Designing a nanobody against an Exiguobacterium DUF4258 protein

The target is a DUF4258 domain-containing protein from Exiguobacterium: MKQSTIINRRKSALKRRISLINLTNDINFKRCIATNHAIVRFIERINPQACRITADHAIQHAFKNAEYVGRHVNEAGEPSRVYRNGALIMRLALHENVVITVFAK

The starting binder is a nanobody, numbered sequentially rather than by an antibody scheme: QVQLVESGGGLVRTGGSLRLSCAASGSGVDMELAKWYRQAPGLQREWIATIGEDGPARYASSVEGRFTGSRENEETVYLYLNNLEPEDTAVYYCEVILFDSENWYWGQGTQVTVSS

Backbone model:
Amino acid sequence: MKQSTIINRRKSALKRRISLINLTNDINFKRCIATNHAIVRFIERINPQACRITADHAIQHAFKNAEYVGRHVNEAGEPSRVYRNGALIMRLALHENVVITVFAK
Amino acid sequence: QVQLVESGGGLVRTGGSLRLSCAASGSGVDMELAKWYRQAPGLQREWIATIGEDGPARYASSVEGRFTGSRENEETVYLYLNNLEPEDTAVYYCEVILFDSENWYWGQGTQVTVSS
């Protein structure tokens, strides 16, 4: 597996998806869009039985009631906003309500 | 274009074992997540296993201890079915998402039939 190529492809796909989301814009406070990666991580880390739609809805619902924790910079130097709802940690894009990934505490 | 094919099903006796395979083909295929399901006639499709990039596979309680999922490589996952019972008779499907893909893919299914 060529990790640098996959990371670059991931960033390109995410950027394109964010552009499409921006065209439809979610104006409501505490609403978000989950990336495919966040959905996959939710299934992998949180609820392995969940289908795509269930995972997506769970992330959106969790974010609606989440509390802001702060900012975080990953090992690659990428900044994010961090929100928490119980054991669920959500990392969001810096300037848009796009959930990039999720973790269990 | 990506094609996903399950194989390895067949007819076995109670107590027998099978290895199912889920193989993706196409340029640059690399599985990010794979899930196994099964569907018996007249029943709803049932989730049975999830195989992620890292860490151990996760299982439905109905098959835990008897079924084992593993990742062979970037394009292929297996599901080992052990101590099979007639209730395990079903069509088995895999569902995958690939790195850098917006789509989730399903295979055609492979039939497992467990005789008494």

All structures and binding outcomes here are computed predictions, not measurements.

What's the verdict on Arg58Ala? In the binder's CDR2, Arg58 hydrogen-bonds to the backbone of target Glu44 and rests against target Pro48. The prediction is unfavourable, with weaker binding. The variant has no reliable bound position, plausibly because alanine is too short for either contact. The starting design remains the template, the best design so far, on which each step builds.

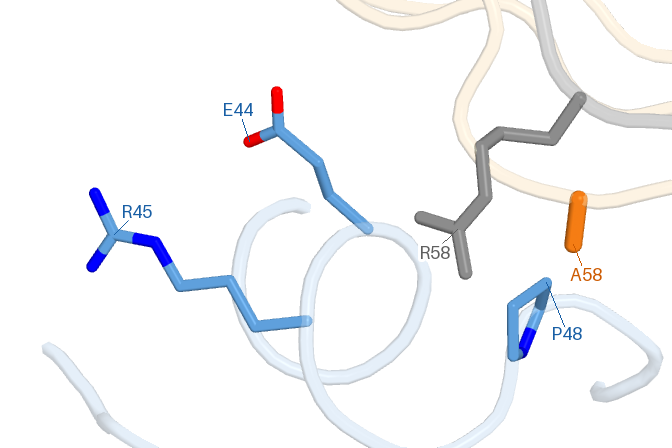
Arg58Ala is shown with the old side chain in gray, the new one in orange, and target Glu44, Arg45 and Pro48 in blue. Dashes in these pictures mark polar contacts in a single prediction; the discussion ignores those that don't recur across predictions.

Is Ile97Ala worth making in CDR3, where the isoleucine lies against target Val40? Probably, yes: a large gain in binding is predicted. Alanine only grazes Val40, but binder Trp104 gains a hydrogen bond to target Asn36. Removing bulk may let the tryptophan settle more closely against the target helix. This variant becomes the template.

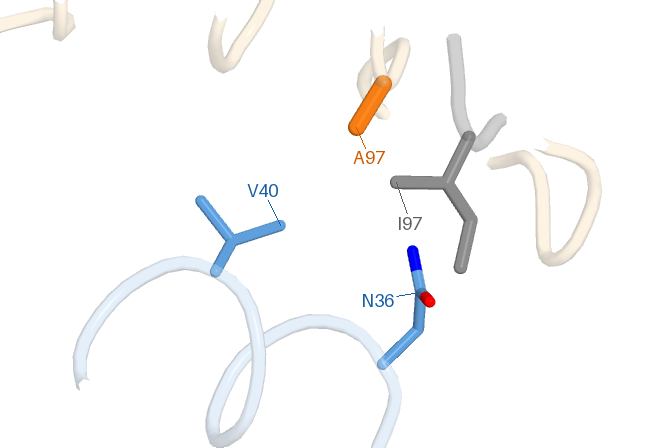
Ile97Ala is shown with target Asn36 and Val40.

How would you characterise Trp104Phe? This CDR3 tryptophan hydrogen-bonds to target Asn36 and presses against Val40, Ile43 and Arg52. Predicted binding is impaired. Phenylalanine keeps that packing and also reaches target Ile39, but it has no ring NH to donate to Asn36, which probably contributes to the loss. The template keeps tryptophan.

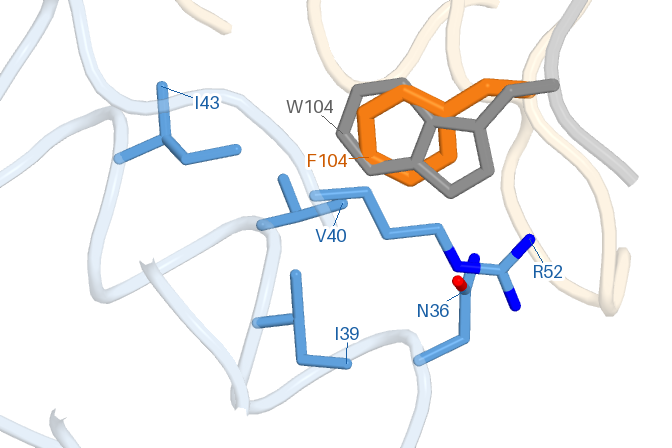
Trp104Phe is shown with target Asn36, Ile39, Val40, Ile43 and Arg52.

What verdict would you give Gly52Leu, Glu102Tyr and Asn103Arg together? Gly52 in CDR2 brushes target Glu44, while in CDR3 the Glu102 backbone hydrogen-bonds to target Arg52, which Asn103 just reaches. Very unfavourable; predicted binding goes down sharply, and the template stands. The complex cannot be modelled with confidence, so neither a lost contact nor a single replacement can take the blame.

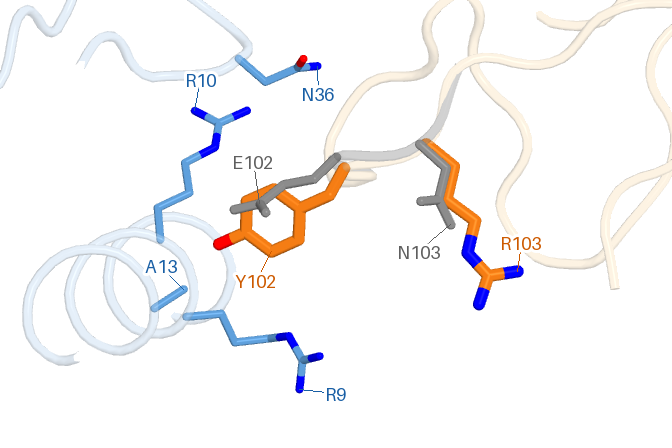
Glu102Tyr and Asn103Arg are overlaid on the template's pose beside target Arg9, Arg10, Ala13 and Asn36.

What's the verdict on Thr50Val, at a CDR2 threonine that both leans on target Pro48 and hydrogen-bonds to its backbone? Unfavourable, with weaker binding predicted. Valine has a similar shape and keeps the packing, but lacks the hydroxyl for the bond. Other bonds to the target backbone rearrange: binder Trp47 loses Pro48, binder Lys35 switches from Gln49 to Pro48, and binder Arg58 gains Arg45. The new bonds apparently do not compensate, and Thr50 stays.

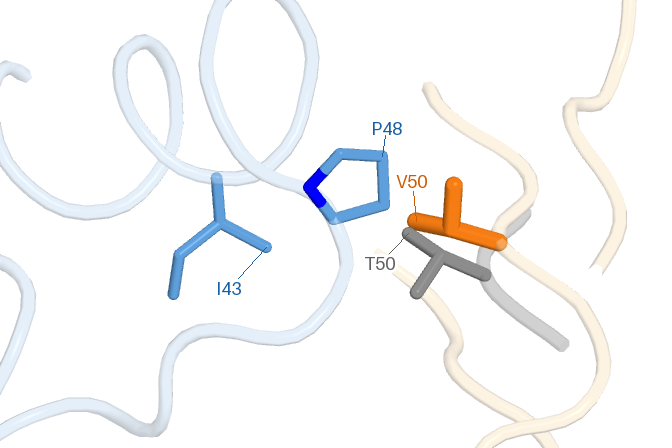
Thr50Val is shown with target Ile43 and Pro48.

Is it worth combining Met31Ile, Gly52Leu and Glu102Tyr? Met31 in CDR1 has no lasting target contact, Gly52 skims target Glu44, and the Glu102 backbone bonds to target Arg52. Probably not; binding is predicted to fall steeply, and none is kept. No dependable binding arrangement emerges. Suspicion falls on Gly52Leu and Glu102Tyr, both shared with the earlier combination, but this step cannot separate them.

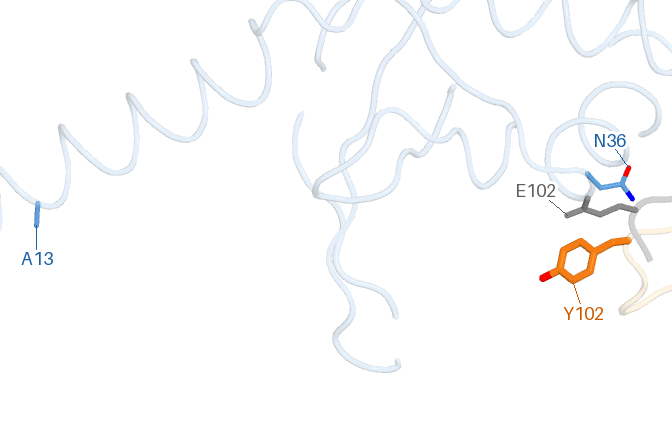
Glu102Tyr is shown with target Ala13 and Asn36.

How would you characterise Glu102Tyr, Asn103Arg and Trp104Phe together? All three original residues meet target Arg52, Asn103 only faintly, and Trp104 also engages Asn36, Val40 and Ile43. Modelled binding is impaired, so the template stands. Tyr102 keeps the backbone bond, Arg103 grazes Asn36 and Arg52, and Phe104 packs without bonding to Asn36. The binder also shifts, bringing its Asp54 near the similarly charged target Glu44. Trp104Phe, already costly alone, could account for the decline.

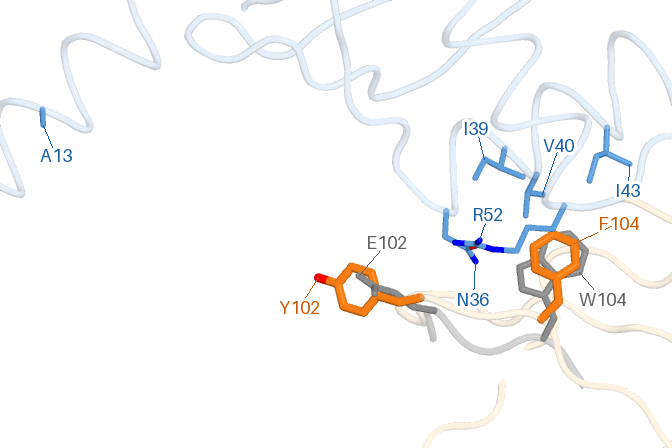
Trp104Phe and Glu102Tyr are shown with target Ala13, Asn36, Ile39, Val40, Ile43 and Arg52.

What verdict would you give Met31Ile, Phe99Lys and Ser101Asn? In the template, neither Met31 nor CDR3's Phe99 touches the target consistently, and the Ser101 backbone hydrogen-bonds to target Asn36. Favourable; predicted binding goes up. Asn101 keeps that bond, while Ile31 and Lys99 find no steady partner, so these contacts do not explain the gain. All three replacements join Ile97Ala in the template, with no way to credit any one of them.

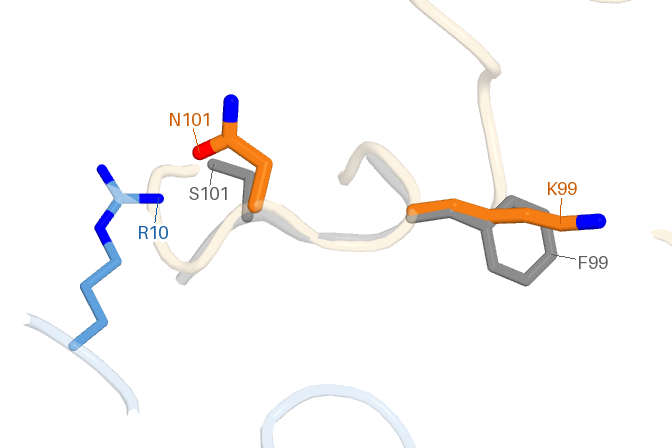
Ser101Asn and Phe99Lys are shown with target Arg10, the earlier binder overlaid on the new pose.

What's the verdict on Arg58Tyr, which puts an aromatic ring where arginine contacts target Pro48 and the Glu44 backbone? Very unfavourable, with much weaker predicted binding. As with alanine, the binder cannot be placed reliably. Bulk alone seems insufficient here, and arginine's flexible reach and hydrogen-bonding tip probably both matter. Arg58 stays.

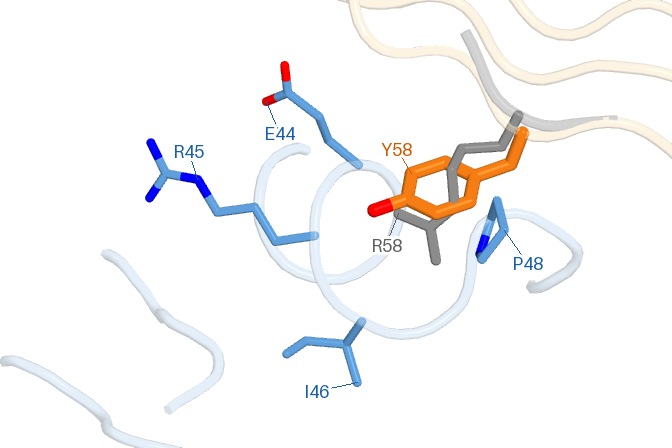
Arg58Tyr is overlaid on the template's pose beside target Glu44, Arg45, Ile46 and Pro48.

Is Gly52Leu worth making alone, given that the glycine hardly reaches target Glu44? Probably not; a large fall in binding is predicted. Leucine does pack against Glu44, but binder Leu33 loses its own contact there. Binder Lys35 also leaves target Ile43 and trades its bond to the Gln49 backbone for one to Pro48. The added bulk seems to disturb neighbouring contacts, which may also explain both earlier combinations containing it. Glycine stays.

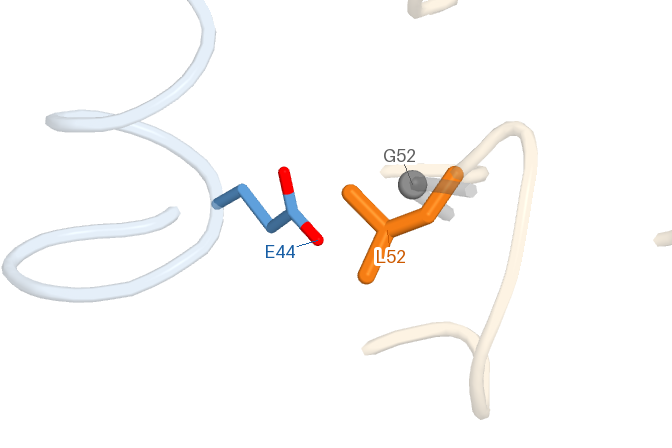
Gly52Leu is shown with target Glu44.

How would you characterise Trp104Phe on the current template, where tryptophan bonds to target Asn36 and covers Ile39, Val40, Ile43 and Arg52? Predicted binding is again impaired, and tryptophan stays. Phenylalanine touches all the same residues but loses the hydrogen bond, suggesting that a smaller, purely nonpolar ring is an incomplete substitute.

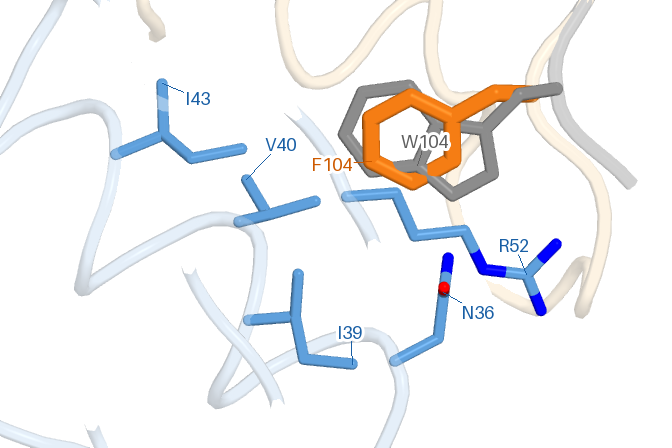
Trp104Phe is shown among target Asn36, Ile39, Val40, Ile43 and Arg52.

What verdict would you give Trp104Gln, which offers a polar amide where tryptophan meets target Asn36, Arg52 and the hydrophobic patch of Ile39, Val40 and Ile43? Very unfavourable; computed binding goes far down. Glutamine retains only the packing against Arg52, and binder Lys35 loses contact with Ile43. Since phenylalanine costs less, a broad ring covering the patch appears important. The template is unchanged.

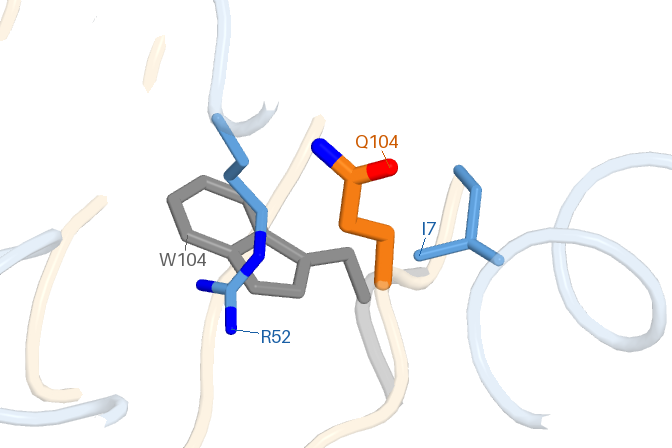
Trp104Gln is shown with target Ile7 and Arg52, the earlier binder overlaid on the new pose.

What's the verdict on Glu102Tyr alone? The glutamate now lies against target Arg10 as well as bonding through its backbone to target Arg52. Neutral: predicted binding is about the same. Tyrosine gives up Arg10 but keeps the backbone bond, which needs no particular side chain. That makes it an unlikely main cause of the earlier combined losses. The template keeps Glu102.

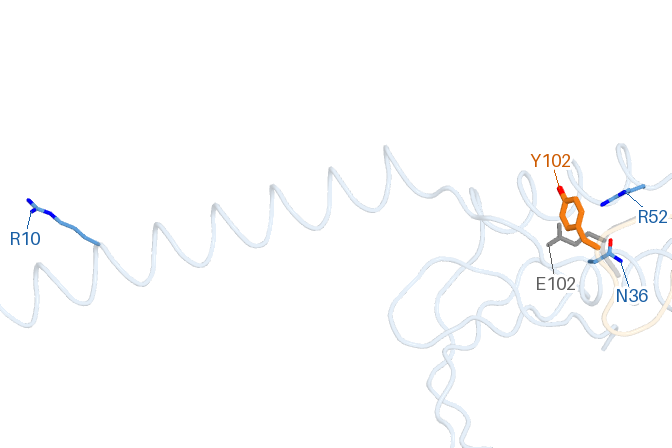
Glu102Tyr is shown with target Arg10, Asn36 and Arg52.

Is the charge reversal Glu53Lys worth making in CDR2? The glutamate forms a salt bridge with target Arg41, and its backbone hydrogen-bonds to target Glu44. Not for binding; little change is expected, and Glu53 stays. The backbone bond survives, while the salt bridge disappears along with binder Glu32's packing against target Val40. The bridge may contribute little, as often happens when water competes for charged groups.

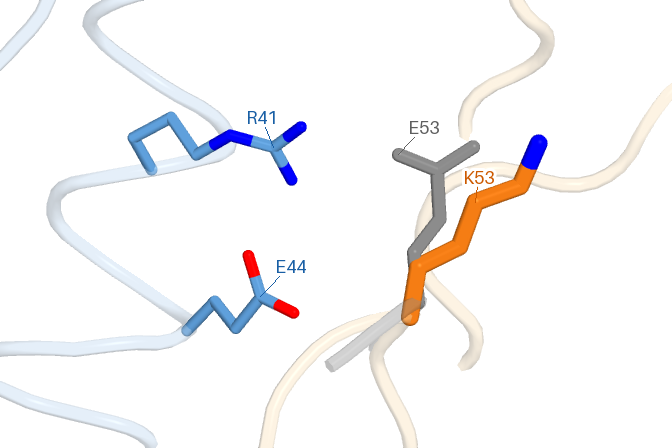
Glu53Lys is shown with target Arg41 and Glu44.

How would you characterise Glu102Tyr, Asn103Arg and Trp104Phe on this template? Glu102 contacts target Arg10 and Arg52, Asn103 has no stable partner, and Trp104 spans target Asn36, Arg52 and the hydrophobic patch. Predicted binding is severely impaired, and none is kept. Tyr102 loses Arg10, Arg103 only brushes Asn36, and Phe104 loses both Ile39 and the Asn36 bond. A new salt bridge from binder Glu32 to target Arg41 does not make up the difference. The drop exceeds that for Trp104Phe alone, so the neighbouring replacements probably add to the cost.

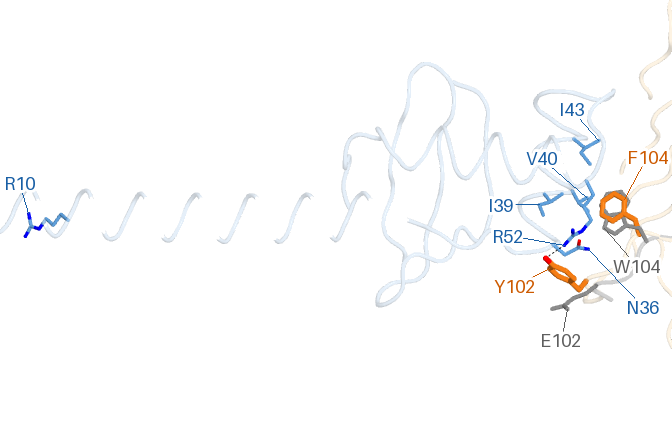
Trp104Phe and Glu102Tyr are shown with target Arg10, Asn36, Ile39, Val40, Ile43 and Arg52.

What verdict would you give Glu53Asp, which shortens the residue that pairs with target Arg41 and bonds through its backbone to target Glu44? Neutral; predicted binding is flat, and the template stands. Aspartate keeps both interactions, though its negative charge sits near that of Glu44. With glutamate, aspartate and lysine faring alike, the backbone bond may matter more than the side chain.

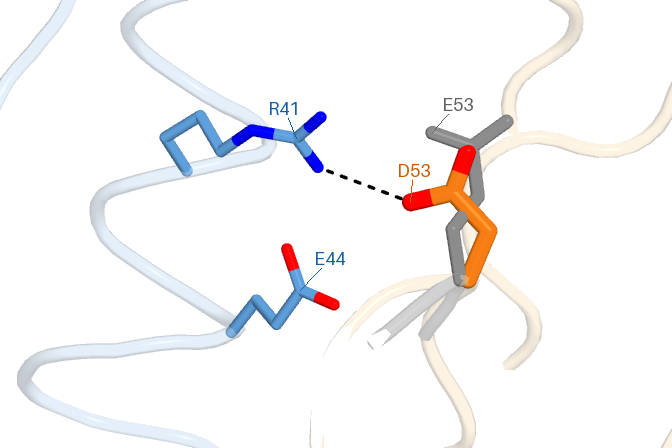
Glu53Asp is shown with target Arg41 and Glu44, the earlier binder overlaid on the new pose.

What's the verdict on Asp54Tyr? This CDR2 aspartate forms a salt bridge with target Arg45 and a backbone hydrogen bond to target Glu44, whose like charge lies close by. Neutral, with essentially unchanged binding predicted. Tyrosine keeps the backbone bond, and binder Glu32 gains a salt bridge to target Arg41. Losing an attraction and a repulsion together may roughly cancel out. Asp54 stays.

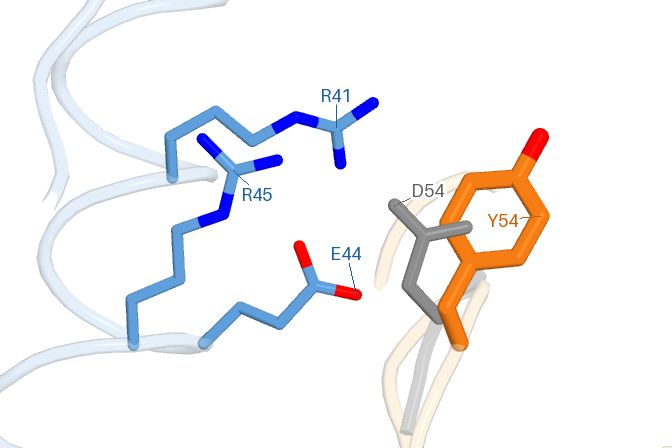
Asp54Tyr is shown with target Arg41, Glu44 and Arg45.

The best design overall carries Met31Ile, Ile97Ala, Phe99Lys and Ser101Asn. It is predicted to bind far better than the starting nanobody, with moderate confidence in its modelled interface. Its sequence is: QVQLVESGGGLVRTGGSLRLSCAASGSGVDIELAKWYRQAPGLQREWIATIGEDGPARYASSVEGRFTGSRENEETVYLYLNNLEPEDTAVYYCEVALKDNENWYWGQGTQVTVSS

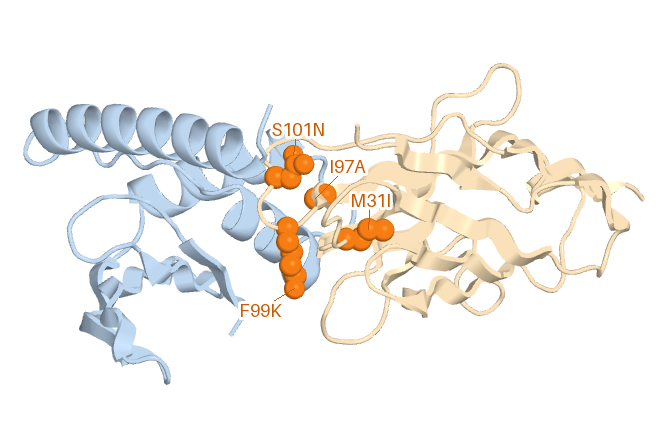
The whole final complex shows the target in pale blue and the binder in pale orange, with side chains that differ from the start as orange spheres.

Against this target, the predictions favour tryptophan at binder position 104, covering target Ile39, Val40 and Ile43 while hydrogen-bonding to Asn36, together with a small alanine at 97. They also favour the hydroxyl of binder Thr50 and the long donor side chain of Arg58, which engage the target backbone at Pro48 and Glu44. Binder Glu32, Leu33, Lys35 and Trp47 add packing and hydrogen bonds, though no replacement tests them, and Ile31, Lys99 and Asn101 are supported only as a group.

Binder positions 53, 54 and 102 bond through their backbones and tolerate the single replacements tried, even at the cost of a salt bridge. For predicted binding, the changes to avoid are adding bulk at binder Gly52, removing the hydrogen-bond donors of Thr50 or Arg58, and shrinking Trp104, above all to a polar side chain with no ring.